Researcher: The starting design is an antibody Fv against a rhodanese-like domain-containing protein from Lachnospiraceae.

Target: MRFETISANELDFYINNNNYLIVDLREEEDYVKSHITGAIYMDYDLIESNSIELPSNKIIILYCDRGGLSLMAAKKMSVMGYRTISVVGGFNSYHGKNLT

Starting design: VH: DVQLQESGPSLVKPSQTLSLTCSVTGDSVTRGLWSWIRKFPGNRLEYMGYVRSDGDTYYNPSLKSRISITRDTSKNQYYLDLNSVTTEDTATYYCANTAKGYWGQGTLVTVSA VL: DIVLTQSPATLSVTPGNSVSLSCRASQSIEDFLHWYQQKSHESPRLLIKYASTRVSGIPSRFSGSGSGTDFTLSINSVETEDFGMYFCQQLDDEPFTFGGGTKLEIK

Predicted starting complex, target first:
């Protein structure tokens, strides 16, 4: 497999870890209201435009609301050469305290 | 403006190793997924394998005992080695980054005694 | 391996007419399908990525549609420069296999 999945309950293990970059694929309005600590916002459509320049030395963790979009994103980014992880259940399944 | 250019021999004898170089300009082999693809007589394309930005590789199982893909990041090049070739390996060989749509011009390699 | 079956093998068309080329996958590949054009003695040229996204610089007469297992490349009002080979490629699972191609030729 070129990409992996984790559950939303596992996200806290990756926060503040310099080997990982967390990417929020939800709408920008939702990101601004609340998002996983340390996550950056990214528009899904940038993946297909080849406009993404993310660090090649980091593992990219992607989440959306429910995990469907982020699974597609993880697969597409893996074809672009990234190591990627998609969050099953997405933001809606995250019940931890690391929110900004 | 990204360019990929294959180089290497055009003629290889059976049982020898076919070795090709892809020189990349305008992008870095440390980013993306860098592939080798070959086109047989009769227009059949075969995906051979890749080297990824982190150096990890994938080889088509049909070739896995014979194929090696490596890179030299200081020269911005990546390489194909195909061992123990036969006349059935005669093809045009392309280096490519298919996610971005970059292809080299292709190089015909003939395997003949 | 995921098998891509392209049909027809050859398509003869008079310039100005529209055509559709088919690519069928042996299992669902979602939208992970690219379309290429390859003219004689040239390298493949990427036309459509992810089933329907036209690459910058590709004429608007080219369009792609489909998802899952059935995909179509459409060319509205074929021009003489469009004749050549067309290939589909799936990028869902390694090896990233190609279809057998459709030859578009002048009628």
């Amino acid at each position: 497999m070129r990409f992996e999945t984790i559950s939303a309950n596992e996200l806290d293990f990756y926060i503040n870890n310099n080997n990982y970059l967390i990417v929020d694929l939800r709408e920008e309005e939702d990101y601004v209201k609340s998002h996983i600590t340390g996550a950056i916002y990214m528009d899904y459509d940038l993946i297909e435009s080849n406009s993404i320049e993310l660090p090649s030395n980091k593992i990219i963790i992607l989440y959306c609301d429910r995990g469907g979009l982020s699974l597609m994103a993880a697969k597409k980014m893996s074809v672009m050469g990234y190591r990627t992880i998609s969050v099953v259940g997405g933001f809606n399944s995250y019940h931890g305290k690391n929110l900004t | 403006d990204v360019q990929l250019q294959e180089s290497g021999p055009s003629l290889v004898k059976p049982s020898q190793t076919l070795s090709l170089t892809c020189s990349v300009t305008g992008d870095s082999v440390t980013r993306g997924l860098w592939s080798w693809i070959r086109k047989f007589p009769g227009n059949r394309l075969e995906y051979m394998g890749y080297v990824r930005s982190d150096g990890d590789t994938y080889y088509n199982p049909s070739l896995k005992s014979r194929i090696s893909i490596t890179r030299d990041t200081s020269k911005n090049q990546y390489y194909l080695d195909l061992n123990s070739v036969t006349t059935e390996d005669t093809a045009t060989y392309y280096c490519a980054n298919t996610a971005k749509g970059y292809w080299g011009q292709g190089t015909l390699v003939t395997v003949s005694a | 391996d995921i098998v891509l079956t392209q049909s027809p093998a050859t398509l003869s068309v008079t310039p100005g007419n529209s055509v559709s080329l088919s690519c069928r996958a042996s299992q669902s590949i979602e939208d992970f399908l690219h379309w290429y054009q390859q003219k004689s003695h040239e390298s493949p040229r990427l036309l459509i990525k992810y089933a329907s996204t036209r690459v910058s610089g590709i004429p608007s007469r080219f369009s792609g549609s489909g998802s899952g297992t059935d995909f179509t490349l459409s060319i509205n009002s074929v021009e003489t420069e469009d004749f050549g080979m067309y290939f589909c490629q799936q990028l869902d699972d390694e090896p990233f296999t190609f279809g057998g191609g459709t030859k578009l030729e002048i009628k």

How does it sit?

Modeller: Every structure and binding outcome here is computed, not measured. Binder residues carry HC or LC, for heavy or light chain, and are numbered sequentially along each chain; unprefixed residues are the target's.

HC Leu33, HC Ala99 and LC Leu91 gather around Val79, on a target helix. LC Phe32 and LC Tyr50 lie against Lys76, acidic LC residues pair with Lys75, Lys76 and Arg2, and CDR-H2 meets the loop at Gly81.

Researcher: The first step is LC Phe32Ile + LC Tyr50Lys. The phenylalanine rests on Met72, Lys75 and Lys76, the tyrosine on Glu48 and Lys76. Is this a downgrade from the template, our best design so far?

Modeller: Yes, a large predicted downgrade, with no reliable binding pose. Losing the rings and placing a positive charge near Lys76 could both hurt.

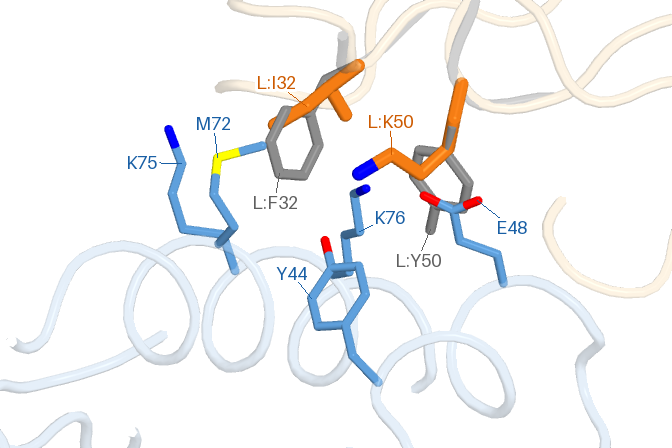
LC Phe32Ile + LC Tyr50Lys overlaid on the earlier pose, with old side chains gray, new ones orange, and target residues including Glu48, Met72 and Lys76 blue. Here and below, any dashes link polar atoms that lie close in one sampled model; some don't hold up in repeat predictions, and the text doesn't count them.

Researcher: In which direction does HC Ala99His + LC Asp92Glu push binding? The alanine touches Val79 and Met80; the aspartate pairs with Lys75, and its backbone hydrogen-bonds to Arg2.

Modeller: Steeply downward, in the prediction. No dependable pose emerges, so contacts cannot say which swap is responsible.

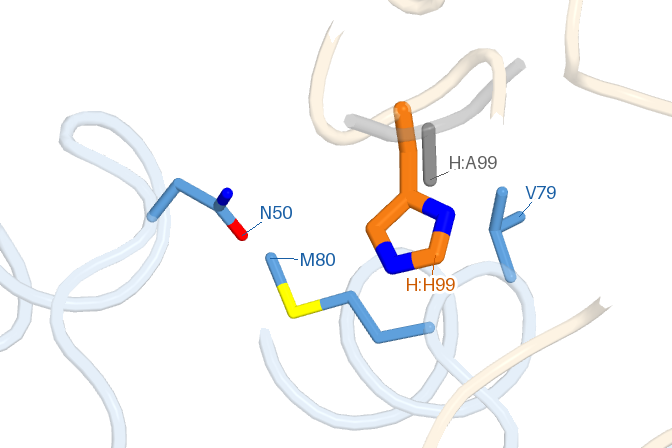
HC Ala99His with target Asn50, Val79 and Met80.

Researcher: LC Glu30 touches Met72 and pairs with Lys75, while LC Tyr50 lies on Glu48 and Lys76. True or false: LC Glu30Met + LC Tyr50Arg would outperform the template.

Modeller: False, it is predicted to underperform badly, and its placement is uncertain. Removing an acid and adding a base plausibly suits this lysine-bearing helix poorly.

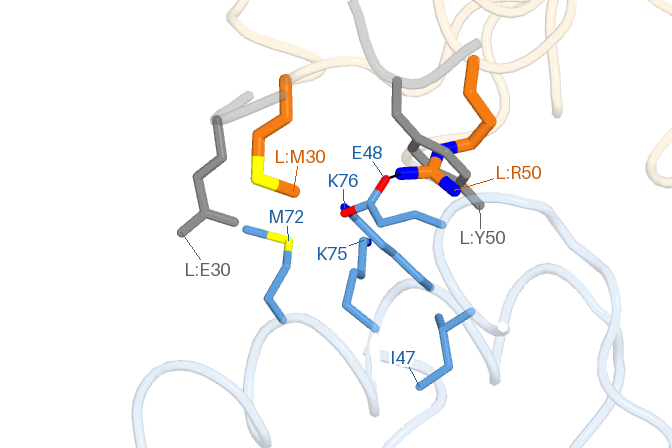
LC Glu30Met + LC Tyr50Arg with target Glu48, Met72, Lys75 and Lys76.

Researcher: HC Gly32Ile + LC Asp92His replaces a glycine that grazes Met80 and Gly81, and the aspartate holding Lys75 and Arg2. Is the binder stickier?

Modeller: No, less sticky, as modelled. The isoleucine reaches Tyr82 and HC Arg31 gains contacts, but the histidine only brushes Met1, and HC Leu33 leaves Val79. The lost salt bridge and packing may outweigh the gains.

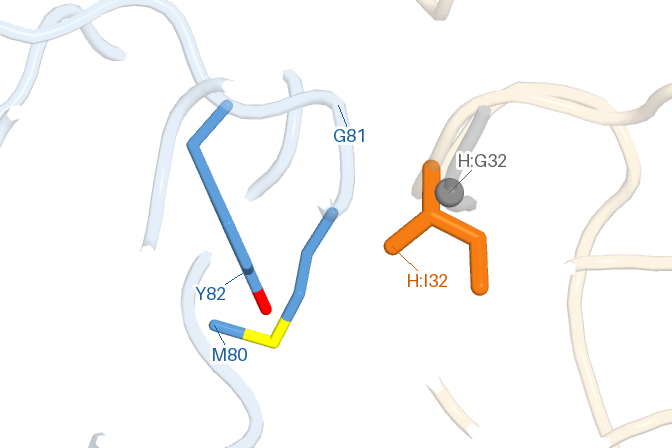
HC Gly32Ile with target Met80, Gly81 and Tyr82.

Researcher: LC Glu30Asp shortens the acid that meets Met72 and Lys75. Keep, cut, or indifferent?

Modeller: Indifferent; predicted binding is flat, and the template stays. The aspartate hardly reaches either partner, suggesting that those contacts contribute little.

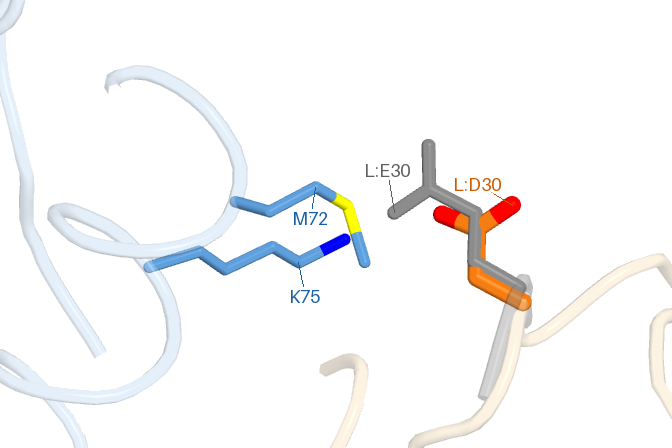
LC Glu30Asp with target Met72 and Lys75.

Researcher: LC Glu94 forms a salt bridge with Arg2. What does LC Glu94Ile do to affinity?

Modeller: It reduces predicted affinity. The isoleucine and HC Tyr50 settle against Met1, which apparently does not repay the lost charge pair.

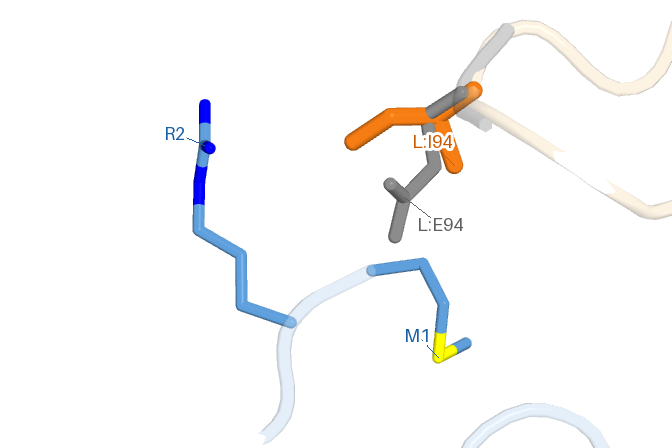
LC Glu94Ile with target Met1 and Arg2.

Researcher: HC Ala99Met + LC Asp92Tyr changes the alanine on Val79 and Met80 and the aspartate on Lys75 and Arg2. Should it count as a downgrade?

Modeller: Yes, a severe one by prediction. The methionine keeps the alanine's partners, but the tyrosine merely skims Met1. Losing the Lys75 salt bridge is again a suspect, though neither swap is isolated.

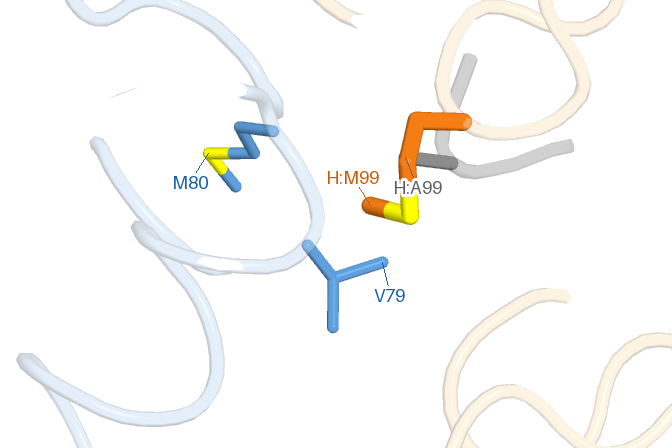
HC Ala99Met with target Val79 and Met80.

Researcher: HC Ser53 hydrogen-bonds to the Gly81 backbone. Which way does HC Ser53Phe push binding?

Modeller: Sharply downward, as computed. The ring lies against Ser56, Gly81 and Tyr82, without the hydrogen bond. Contacts alone do not explain so large a drop; perhaps a rigid ring fits this loop poorly.

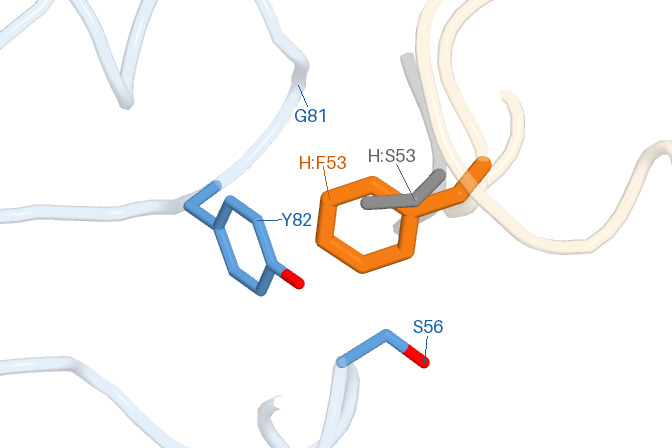
HC Ser53Phe with target Ser56, Gly81 and Tyr82.

Researcher: Framework residue LC Lys49 hydrogen-bonds to the Glu48 backbone, and LC Leu91 touches Val79. True or false: LC Lys49Ser + LC Leu91Phe would beat the template.

Modeller: False, it is expected to underperform. The serine scarcely reaches Glu48. The phenylalanine stays on Val79, but HC Ala99 loses Met80. The missing hydrogen bond or crowding by the ring could be responsible.

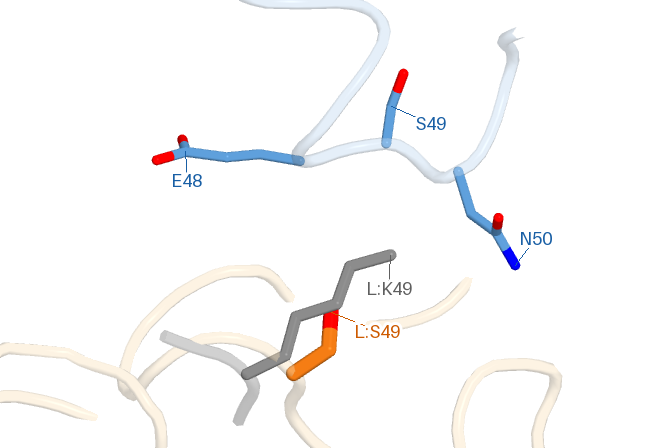
LC Lys49Ser with target Glu48, Ser49 and Asn50.

Researcher: LC Phe32 covers Met72, Lys75 and Lys76, and LC Phe96 rests on Arg2. Does LC Phe32Leu + LC Phe96Tyr make the binder stickier?

Modeller: No, about equally sticky in the prediction, so the template stands. The leucine keeps the same partners, while the tyrosine shifts to Val79. LC position 32 seems not to need a ring.

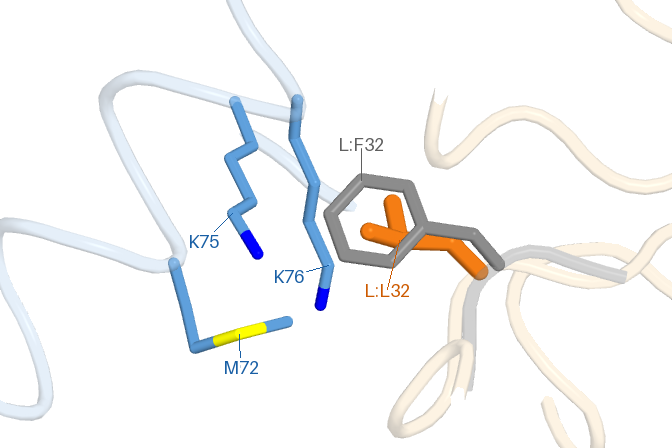
LC Phe32Leu with target Met72, Lys75 and Lys76.

Researcher: LC Asp31 pairs with Lys76 but sits near the like-charged Glu48. What is your call on LC Asp31Thr?

Modeller: Cut; modelled binding worsens. The threonine finds no lasting contact, and LC Glu30 slips off Met72. The salt bridge is probably worth more than relief from the repulsion.

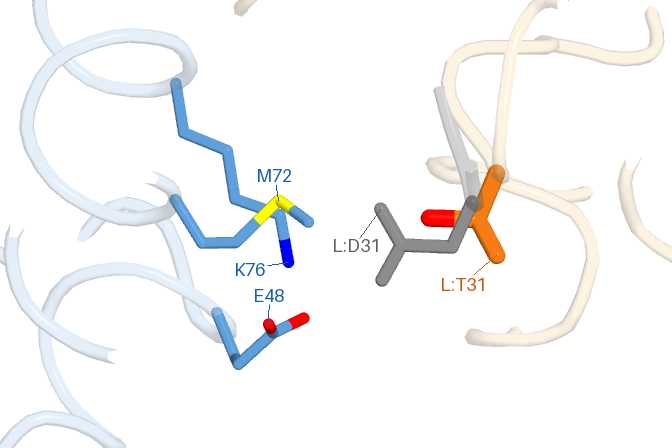
LC Asp31Thr with target Glu48, Met72 and Lys76.

Researcher: HC Leu33, in CDR-H1, leans on Val79. What does HC Leu33Tyr do to affinity?

Modeller: It greatly reduces predicted affinity, leaving no trustworthy pose. There may be too little room beside Val79 for tyrosine.

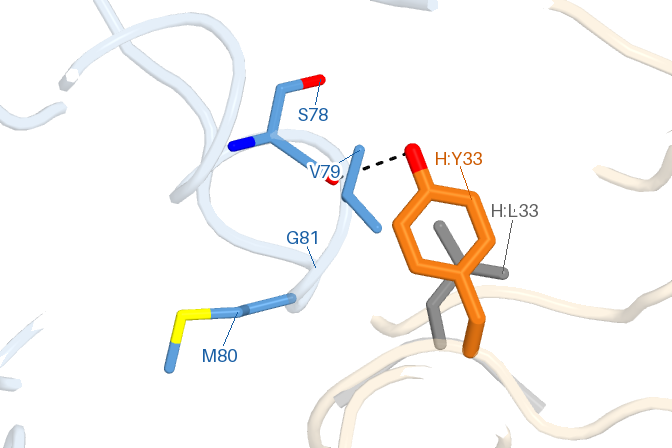
HC Leu33Tyr with target Ser78, Val79, Met80 and Gly81.

Researcher: HC Thr98, in CDR-H3, has no consistent target contact. Is HC Thr98Ile a downgrade?

Modeller: No, a predicted upgrade, and it becomes the template. The isoleucine reaches Val79, probably extending the nonpolar cover around it. Elsewhere, HC Asp54 meets Arg83, HC Lys100 meets Asn50, and HC Arg52 trades contact with Gly81 for a hydrogen bond to the Tyr82 backbone.

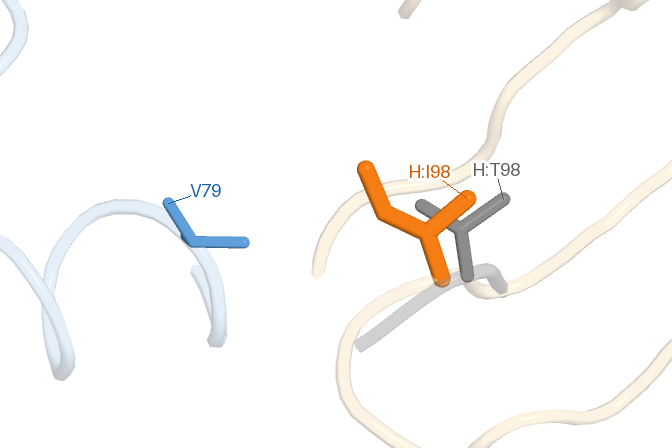
HC Thr98Ile with target Val79.

Researcher: HC Ser53 hydrogen-bonds to the Gly81 backbone, and LC Thr53 to Glu48. In which direction does HC Ser53Met + LC Thr53Arg push binding?

Modeller: Upward, as predicted here, and both swaps join the template. The arginine forms salt bridges with Asp45 and Glu48, complementing that acidic patch. The methionine touches Ser56, Gly81 and Tyr82, just as phenylalanine does. Its flexibility may suit the loop better, or the arginine may carry the gain.

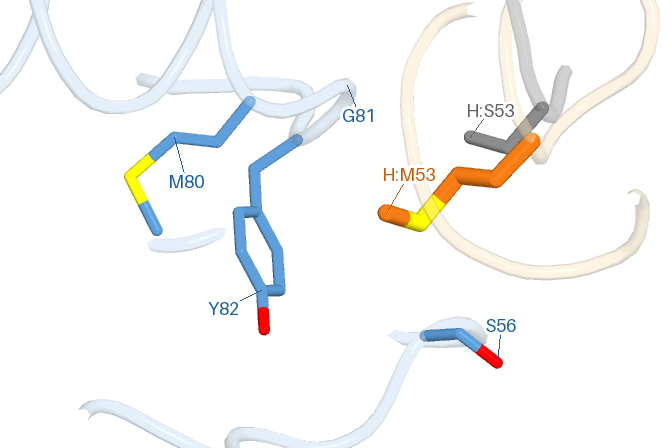
HC Ser53Met with target Ser56, Met80, Gly81 and Tyr82.

Researcher: LC Phe32Leu + LC Tyr50Trp revisits the ring on Met72, Lys75 and Lys76 and the ring on Glu48 and Lys76. True or false: it would outperform the template.

Modeller: True, it is predicted to, and it becomes the template. The leucine retains Lys75 and Lys76. The tryptophan keeps the tyrosine's partners and adds a hydrogen bond to the Glu48 backbone. Given the earlier tie involving this leucine, tryptophan is the likelier contributor, but neither appears alone.

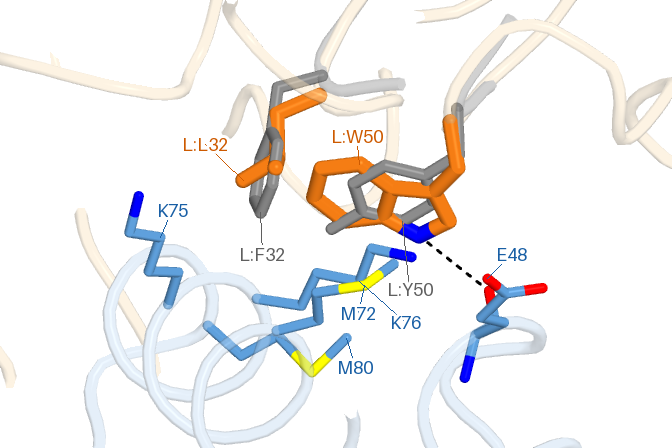
LC Phe32Leu + LC Tyr50Trp with target Glu48, Met72, Lys75 and Lys76.

Researcher: LC Arg53 now pairs with Asp45 and Glu48 and touches Ser49; LC Phe96 rests on Arg2. Does LC Arg53Tyr + LC Phe96Arg make the binder stickier?

Modeller: No, less sticky by prediction. The tyrosine touches Glu48 and Ser49 but cannot form salt bridges. The new arginine hydrogen-bonds to the Val79 backbone, while HC Leu33 and HC Ile98 lose Val79. Either the lost charge pairing or the disturbed nonpolar cluster could explain it.

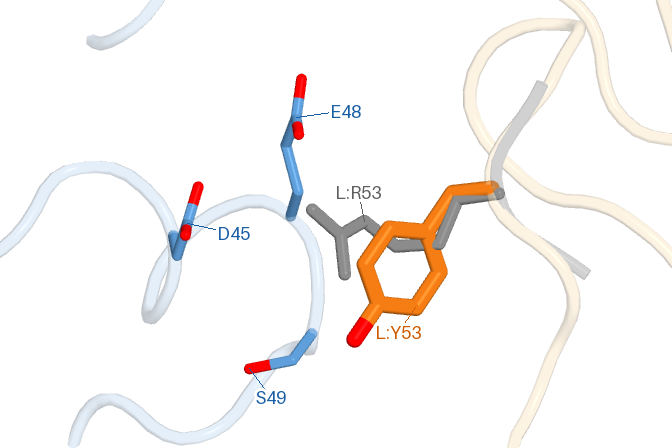
LC Arg53Tyr with target Asp45, Glu48 and Ser49.

Researcher: HC Leu33 sits on Val79. HC Arg52 hydrogen-bonds to the Arg2 backbone and lies against Gly81 and the like-charged Arg83. Keep, cut, or indifferent on HC Leu33Val + HC Arg52Lys?

Modeller: Cut; computed binding worsens. The valine only grazes Val79, and the lysine retains just Gly81. HC Ile98 also leaves Val79, and HC Asp54 loses a salt bridge with Arg83. The shorter side chains may lack the necessary reach.

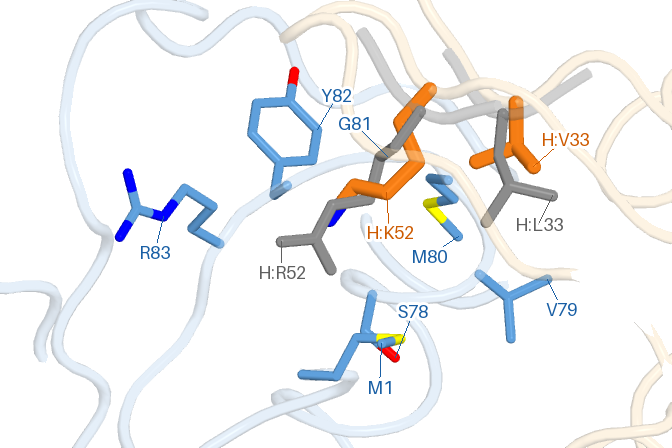
HC Leu33Val + HC Arg52Lys with target Val79, Gly81 and Arg83.

Researcher: Which design is best overall?

Modeller: The one carrying HC Ser53Met + HC Thr98Ile + LC Phe32Leu + LC Tyr50Trp + LC Thr53Arg. It is predicted to bind far better than the start, with a confidently modelled interface.

Final design: VH: DVQLQESGPSLVKPSQTLSLTCSVTGDSVTRGLWSWIRKFPGNRLEYMGYVRMDGDTYYNPSLKSRISITRDTSKNQYYLDLNSVTTEDTATYYCANIAKGYWGQGTLVTVSA VL: DIVLTQSPATLSVTPGNSVSLSCRASQSIEDLLHWYQQKSHESPRLLIKWASRRVSGIPSRFSGSGSGTDFTLSINSVETEDFGMYFCQQLDDEPFTFGGGTKLEIK

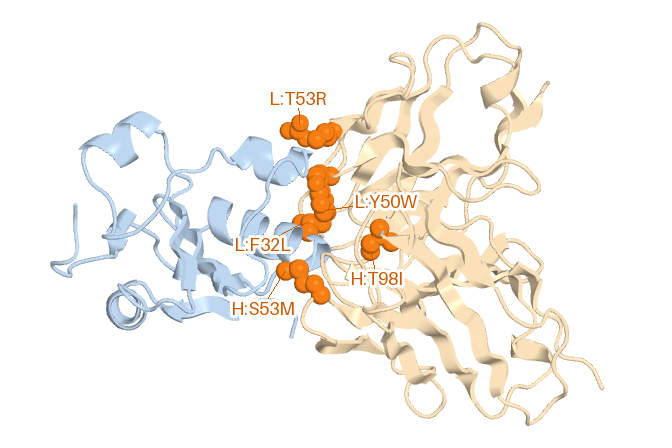
The final complex, with the target pale blue, the binder pale orange, and side chains that differ from the start as orange spheres.

Researcher: What does this target want from a binder?

Modeller: The predictions favor a snug aliphatic cluster around Val79, made of HC Leu33, HC Ile98, HC Ala99 and LC Leu91. Beside it, they favor leucine or phenylalanine at LC 32 and an aromatic at LC 50, covering the hydrocarbon part of Lys76, with LC Trp50 and LC Lys49 hydrogen-bonding to the Glu48 backbone.

Around that core, they favor complementary charges: LC Asp31 for Lys76, LC Asp92 for Lys75, LC Glu94 near Arg2, HC Asp54 for Arg83, and LC Arg53 for Asp45 and Glu48. Flexible methionine is accommodated at HC 53, against the Gly81 loop.

They disfavor tyrosine at HC 33, phenylalanine at HC 53, and removing the acids at LC 31 or LC 94. Less certainly, because those swaps come in pairs, they also disfavor a positive charge at LC 50 or LC 96, more bulk at HC 99 or LC 91, shorter side chains at HC 33 and HC 52, and replacing LC Asp92.